Predicted effects of edits to a nanobody against a Sistotremastrum lectin-domain protein

The target was a jacalin-type lectin domain-containing protein from Sistotremastrum, possibly represented by a single domain.

Target sequence: MSELSGIFEYQPLPPNHSIYARFNIGSLSFEYTGSISSHSGNNIPLSSQYATVYFNNFGELIGQSTFQGTIGTIDRLTVEIKLSSGVLIRALLSSTYFPAAEIGGVGSWRLIQSSGTSIHSQAPED

Starting nanobody, numbered sequentially like the target: QVQLVESGGGLVQVGGSLRLSCVVSGSISGAGVMGWYRQAPGKRREMVADITYDGITLYAGSVKGRFTISRDNAKKTSYLQMNNVKPEDTGVYYCRLLTTGSYWGQGTQVTVSS

Structure prediction before any mutation:
């Protein structure tokens, strides 16, 4: 089990209806953007500078996956997002978040190289 | 056309050493994560090692301290130095380039004999 540190954002209101996370290692960034299709509870947007992704190999941080998660779990101070791949995103909140939000949807990873070469721009899109 | 070509596989005695190479060719920069995976008969393909473009490495626990992954970005090549090999290291070793998706080599056989 490996970990990367990063950020998490929850934007449940129009037009976004999304979650976003970004994790960095050296000059690489792994970004997850998820569209919320299932939602109950709190719809106040938030961000965290203290997110962690848990994974077994970098191949789990590419492509599409569904997500399910809770915003405001564990003493109202934690975000937990589970991806269908088995990847876990957890974020710490700076203040309590109540009532909790339960969310689900579909998202995808993007791999970005910050050294002036974009991996996204070098592969044909489908 | 992107191709990944492994070389360096073969027969090696227990406790011995072997070095695998993987060259990326075609109209792709080779930027991204390069890696080595292996598959023994009847088992699932497992990660052995990954290396980022900057040279940051991850290893499976079973090979940490014995195997070393490295890369030469100018040559679009990754290397797996296998030291102190054990019978459980026997399998087909696959090179991977991870970008917006995965590109795989065809694999090279490593057989550890007692």
């Amino acid at each position: 089990m490996s970990e990367l540190s990063g950020i998490f954002e929850y934007q449940p209101l129009p037009p976004n209806h999304s979650i976003y996370a970004r994790f960095n290692i050296g000059s690489l960034s792994f970004e997850y953007t998820g569209s919320i299709s299932s939602h109950s509870g709190n719809n106040i947007p938030l961000s965290s500078q203290y997110a962690t992704v848990y994974f077994n190999n970098f191949g789990e941080l590419i492509g599409q996956s569904t997500f399910q998660g809770t915003i405001g779990t564990i003493d109202r101070l934690t975000v937990e997002i589970k991806l269908s791949s088995g990847v876990l995103i957890r974020a710490l909140l700076s203040s309590t978040y109540f009532p909790a939000a339960e969310i689900g949807g579909v998202g995808s990873w993007r791999l970005i190289q910050s050294s002036g070469t974009s991996i996204h721009s070098q592969a044909p899109e489908d | 056309q992107v191709q990944l070509v492994e070389s360096g596989g073969g027969l090696v005695q227990v406790g011995g050493s072997l070095r695998l190479s993987c060259v990326v060719s075609g109209s792709i920069s080779g930027a991204g994560v390069m890696g080595w995976y292996r598959q023994a008969p009847g088992k699932r393909r497992e990660m052995v090692a990954d290396i980022t473009y900057d040279g940051i490495t991850l290893y499976a626990g079973s090979v940490k301290g014995r195997f070393t992954i490295s890369r030469d970005n100018a040559k679009k090549t990754s290397y797996l130095q296998m030291n102190n090999v054990k019978p459980e290291d026997t399998g087909v070793y696959y090179c991977r380039l991870l970008t917006t998706g995965s590109y795989w080599g065809q694999g090279t056989q490593v057989t550890v004999s007692s």

Every structure and effect described here was computed, and none was confirmed by experiment.

1. The first variant combined D50G in CDR2 with L98R in CDR3. Both original residues lay against the target's helical F58, and L98 also met target G59 and I62. Checked in silico, the pair looked like a large downgrade. No reliable binding pose emerged. Removing a side chain beside F58 and bringing a charge onto a nonpolar patch were both plausible causes.

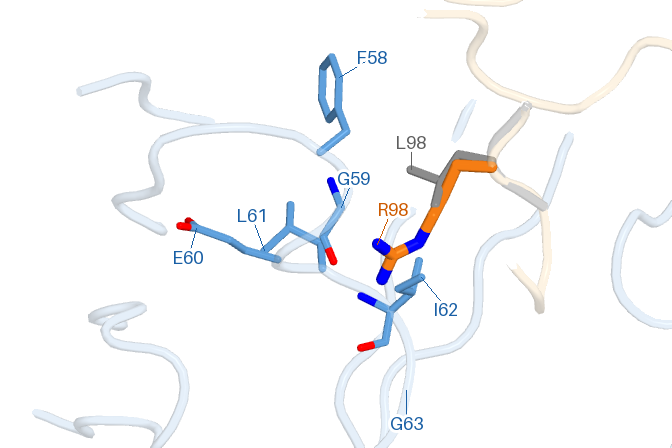
L98R overlaid on the earlier pose near target F58, G59 and I62, with the old side chain gray, the new one orange and target residues blue. Here and below, any dashes link polar atoms that lie close in one sampled model; the text follows the consensus of the predictions, so the two can differ.

2. T52Y replaced a CDR2 threonine that rested against target L28 and F58. This variant was predicted to bind far less avidly than the working design, still the starting sequence. It could not be placed confidently on the target, perhaps because an aromatic ring did not fit the space occupied by threonine.

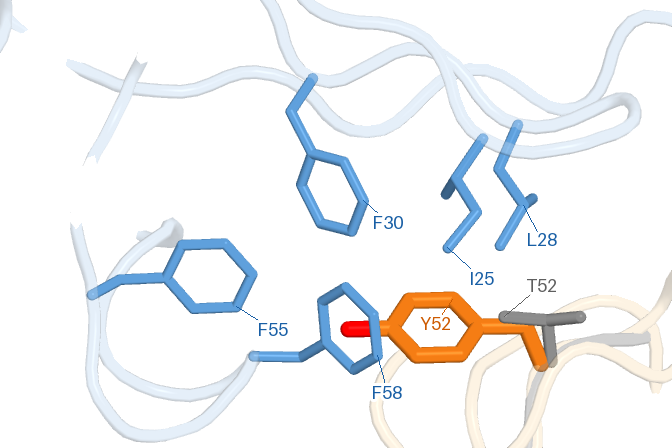
T52Y overlaid on the earlier pose among target I25, L28, F30, F55 and F58.

3. T100N altered a CDR3 residue that contacted I119 in a target loop. The variant was predicted to be the stronger binder and became the working design. The pose shifted, and N100 lay against the target's strand residue L111 and hydrogen-bonded to its backbone. The longer amide side chain probably reached a polar partner that threonine could not.

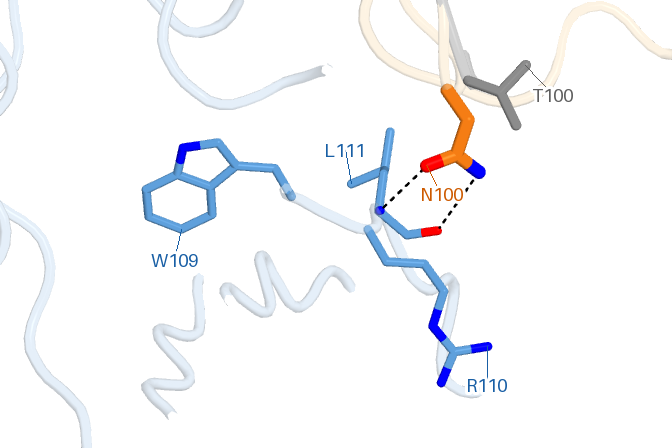
T100N beside target W109, R110 and L111, with the old binder overlaid on the new pose.

4. I51L and I56L were introduced together in CDR2. I51 had no consistent target contact, whereas I56 leaned on target I25. The computed annotation for the pair was strongly affinity-reducing. No dependable pose was found, and the original contacts did not explain why such conservative edits cost so much.

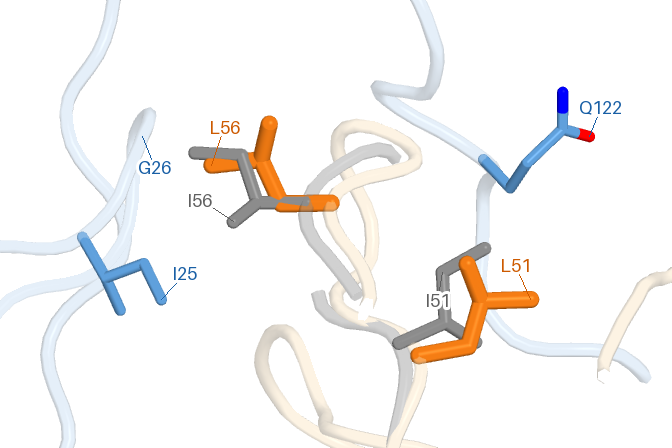
I56L and I51L with target I25, G26 and Q122.

5. T52Y and L98R were next combined, replacing the threonine beside target L28 and F58 and the leucine on target F58, G59 and I62. In silico, this looked like a severe downgrade. The pose was again unresolved. Since T52Y alone had been similarly damaging, the variant said little about arginine at position 98.

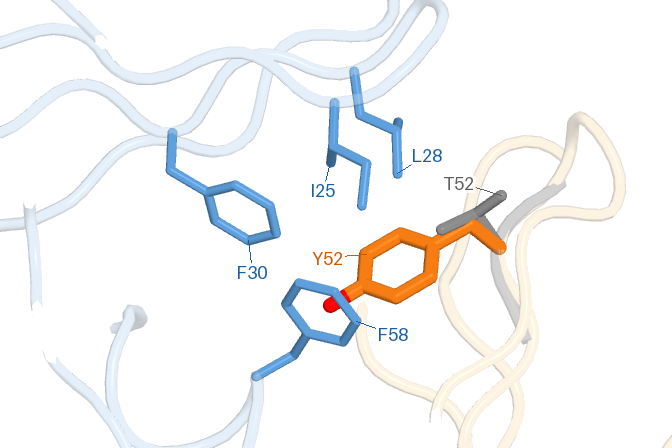
T52Y overlaid on the earlier pose near target I25, L28, F30 and F58.

6. T52E and I56L changed the binder's contacts with target L28 and F58 and with target I25, respectively. The variant was expected to bind much less avidly than the working design. It yielded no trustworthy pose. Burying a carboxylate among nonpolar residues could have been costly, but I56L had also appeared in variant 4 and may have contributed.

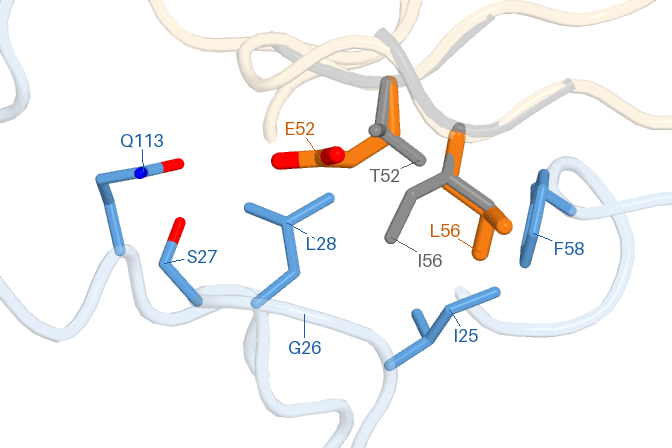
T52E and I56L overlaid on the earlier pose near target I25, S27, L28 and F58.

7. T52L was paired with Y53L. T52 sat against target L28 and F58, while Y53 only grazed target Q113, T117 and I119. The variant was predicted to be by far the weaker binder. L52 kept the threonine's partners and reached target I25, but the pose moved and binder D54 lost a hydrogen bond to target S27. L53 merely brushed Q113. Extra bulk at position 52 may have displaced CDR2, although neither edit was isolated.

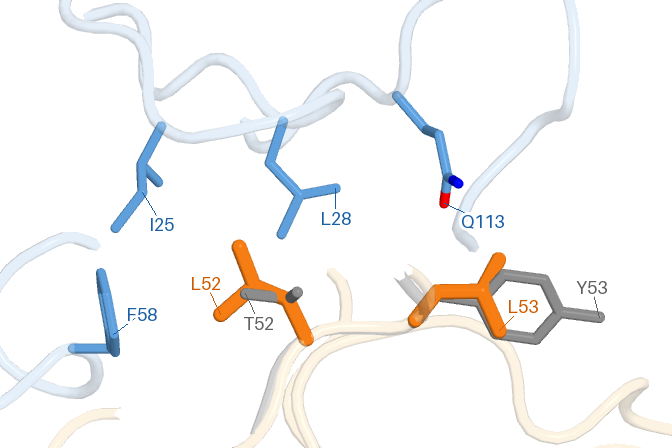
T52L and Y53L near target I25, L28, F58 and Q113, with the old binder overlaid on the new pose.

8. L98I and G101N both fell in CDR3, where L98 covered target F58, G59 and I62 and G101 skimmed I62. The pair was annotated as affinity-enhancing in the prediction, and both edits entered the working design. In an adjusted pose, I98 retained F58 and I62, N101 remained peripheral, and binder D50 gained a hydrogen bond to the F58 backbone. Better seating around F58 was a likely reason, though it could not be credited to either edit alone.

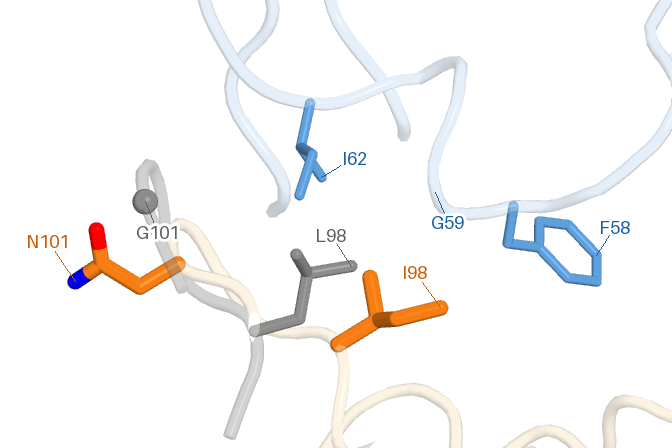
L98I and G101N beside target F58, G59 and I62.

9. D54M and I98M formed the next variant. D54, in CDR2, lay against target G26 and S27 and hydrogen-bonded to the backbone and side chain of S27, while I98 rested on target F58 and I62. Checked in silico, the pair looked like a major downgrade. The pose changed, and M98 kept the same partners, but M54 scarcely reached S27. Losing the carboxylate's hydrogen bonds was the more evident explanation, without excluding a cost from I98M.

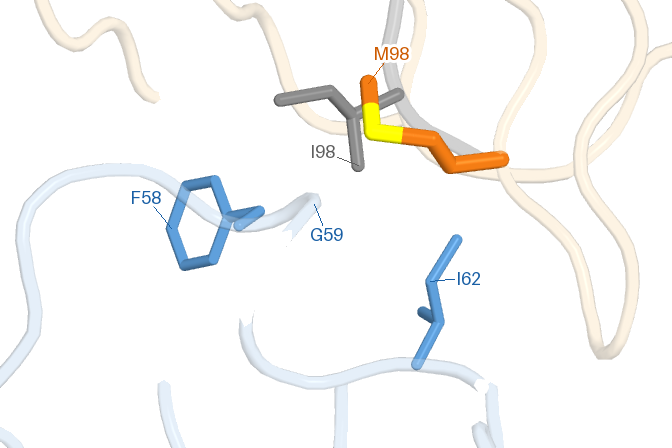
I98M beside target F58, G59 and I62.

10. R96F replaced a CDR3 arginine that only lightly touched target N57, G59 and I62. The variant was predicted to bind less avidly than the working design. F96 just grazed G59, the pose shifted, and binder N100 no longer packed against target L111. The arginine may therefore have helped position CDR3 despite its marginal contacts.

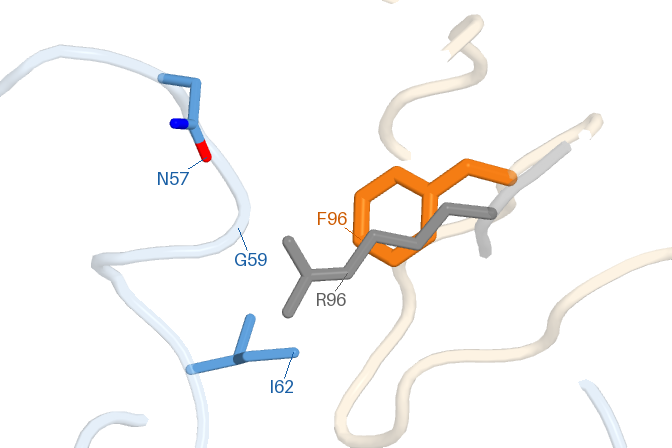
R96F near target N57, G59 and I62.

11. L58G removed a CDR2 side chain that spanned target S2, F55 and F58. Compared with the working design, the variant was modelled as the weaker binder. Glycine made no lasting contact, so the loss probably reflected uncovering the target's aromatic surface.

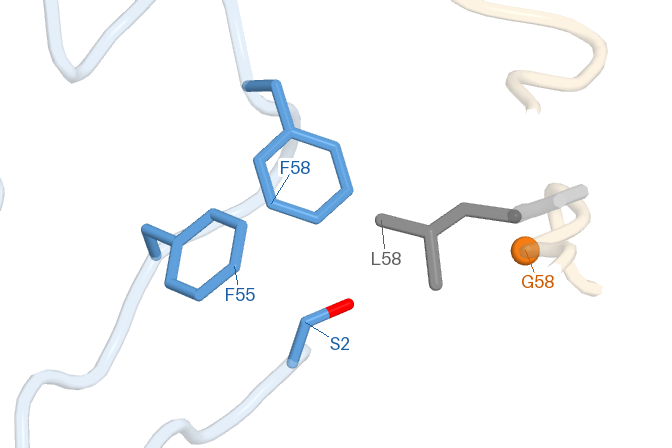
L58G with target S2, F55 and F58.

12. D50L was combined with Y53Q. D50 lay against target F58 and hydrogen-bonded to its backbone, whereas Y53 only brushed target Q113. The predicted effect was sharply affinity-reducing. No convincing pose remained. Leucine could not reproduce the aspartate's hydrogen bond, a plausible cause, but Y53Q could not be ruled out.

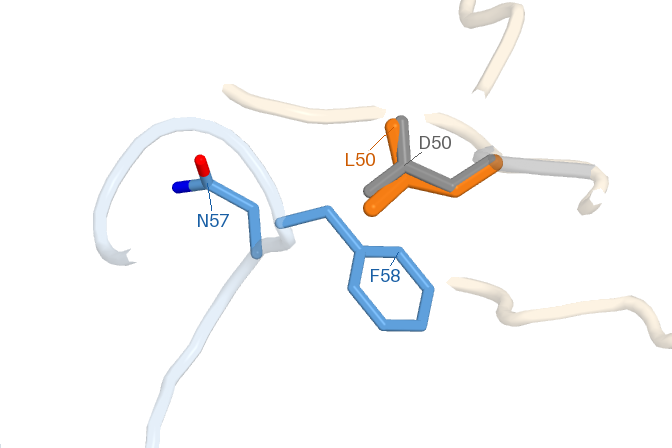
D50L overlaid on the earlier pose beside target N57 and F58.

13. A31L, in CDR1, accompanied L58V. A31 skimmed target Q113 and I119, and L58 covered target S2, F55 and F58. In silico, the pair made no appreciable difference and was not retained. L31 grazed Q113, and V58 kept only faint contact with S2 and F58. Meanwhile, binder Y53 settled against target Q113 and binder I98 against target G59, which may have offset the shorter side chain at position 58.

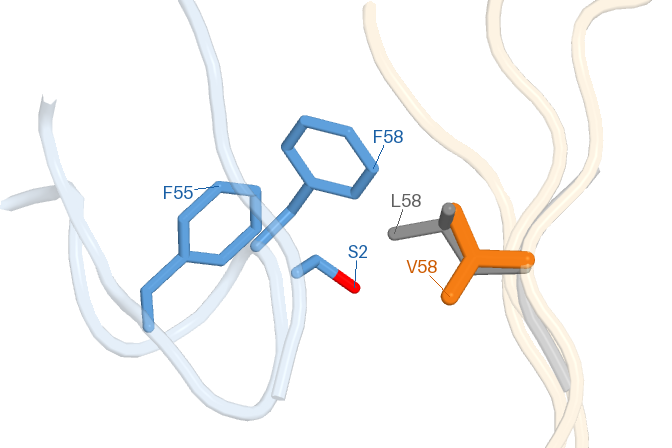
L58V with target S2, F55 and F58.

14. L58S and R96M replaced the leucine on target S2, F55 and F58 and the arginine at the edge of target N57, G59 and I62. The variant was expected to bind far less avidly than the working design. Neither new residue held a contact. The pose moved, binder D50 lost its hydrogen bond to the target F58 backbone, and binder T52 left F58. As in variants 10 and 11, disturbing these positions appeared costly, and here the losses may have compounded.

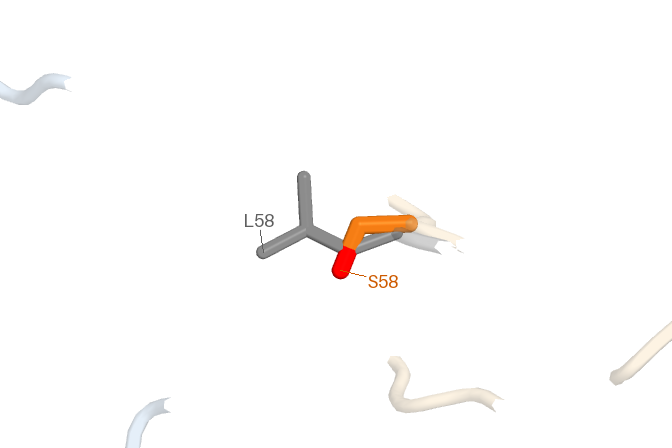
L58S with the old binder overlaid on the new pose and no target residue close enough to be drawn.

15. N100T restored the original threonine in place of the asparagine that contacted target L111 and hydrogen-bonded to its backbone. The variant was predicted to be the weaker binder. T100 instead hydrogen-bonded to the target I119 backbone and met target H120, while binder T99 gained contact with I119. Together with variant 3, this suggested that engaging the L111 strand was worth more than these loop contacts.

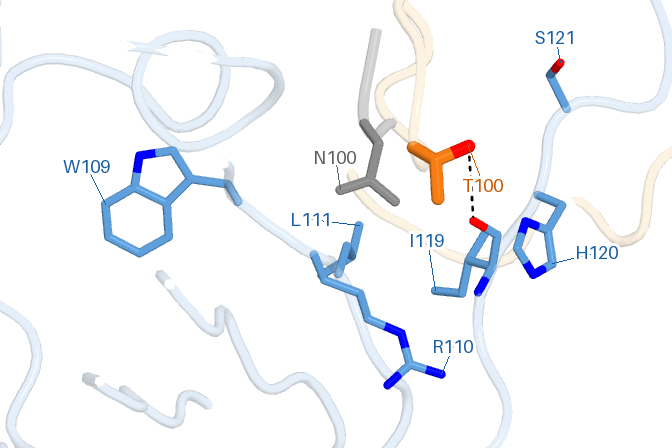
N100T near target L111, I119, H120 and S121.

16. V33I in CDR1 was paired with I56N in CDR2. V33 touched target F58, and I56 touched target I25. The computed annotation was affinity-enhancing, and both edits joined the working design. With a shift in pose, I33 reached target L28 and F30 as well as F58, while N56 stayed against I25. Binder I98 gained target G59, and binder N100 added a hydrogen bond to the target I119 backbone. Fuller nonpolar packing by I33 was a reasonable explanation, although the edits were not separated.

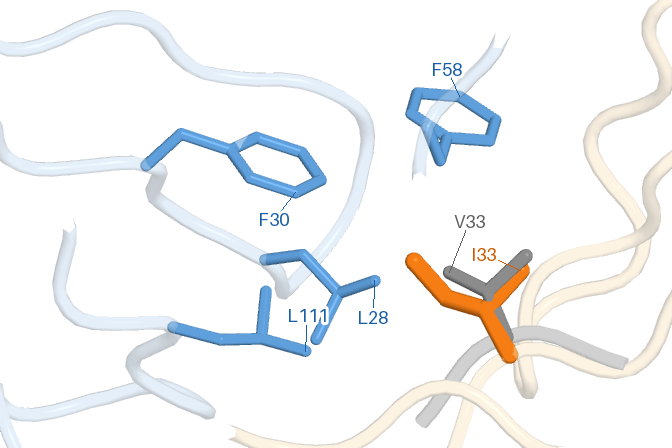
V33I among target L28, F30, F58 and L111, with the old binder overlaid on the new pose.

17. N100Y and N101G changed adjacent CDR3 residues. N100 hydrogen-bonded to the backbones of target L111 and I119, and N101 lightly touched target I62. Checked in silico, the pair looked like a large downgrade. Y100 lay against target H120 without those bonds, G101 grazed target S121, and binder I98 lost target G59. The missing amide at position 100 probably mattered, though N101G may have shared the cost.

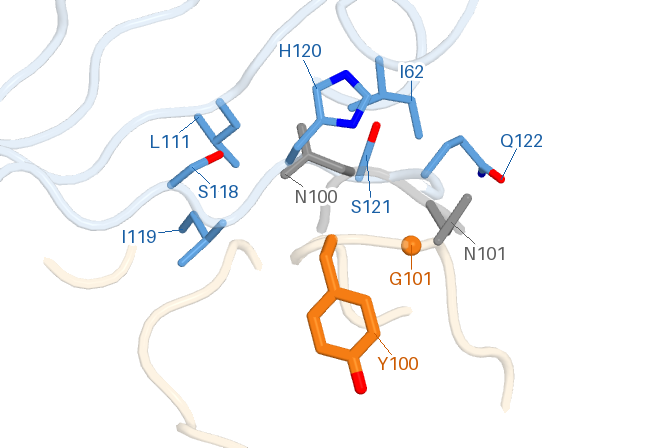
N100Y and N101G near target I62, L111, I119, H120 and S121.

The best design was variant 16, carrying V33I, I56N, L98I, T100N and G101N. Its modelled interface was confident, and it was predicted to bind far better than the starting nanobody.

Final sequence: QVQLVESGGGLVQVGGSLRLSCVVSGSISGAGIMGWYRQAPGKRREMVADITYDGNTLYAGSVKGRFTISRDNAKKTSYLQMNNVKPEDTGVYYCRLITNNSYWGQGTQVTVSS

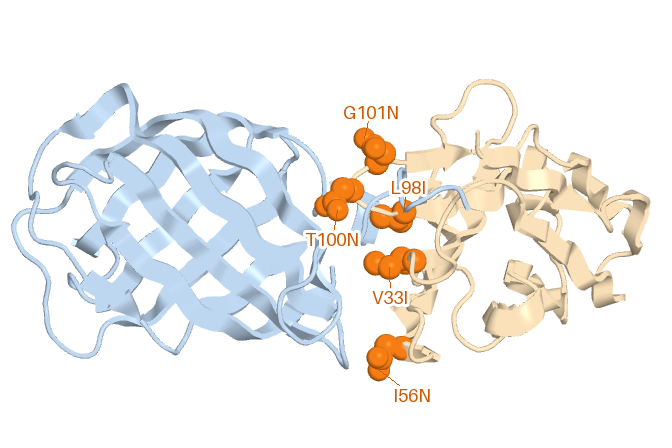
The final complex, with the target pale blue, the binder pale orange and side chains that differ from the start as orange spheres.

Against this target, the predictions favored aliphatic packing around F58 and its neighbors L28, F30, F55 and I62. Binder I33, L58 and I98 supplied it, alongside a compact T52. Around this core, they favored short polar side chains: binder D50 bonding to the target F58 backbone, D54 to target S27, and N100 to the target L111 and I119 backbones. Binder Y37 and Y103 also hydrogen-bonded to target N57 and S121, respectively, but were never varied.

The clearest edits to avoid, each tested alone, were tyrosine at binder position 52, glycine at 58, phenylalanine at 96 and threonine at 100. Paired edits also argued, less directly, against replacing D50, D54 or Y53, placing arginine at 98, or using leucine at 56, where asparagine was accommodated.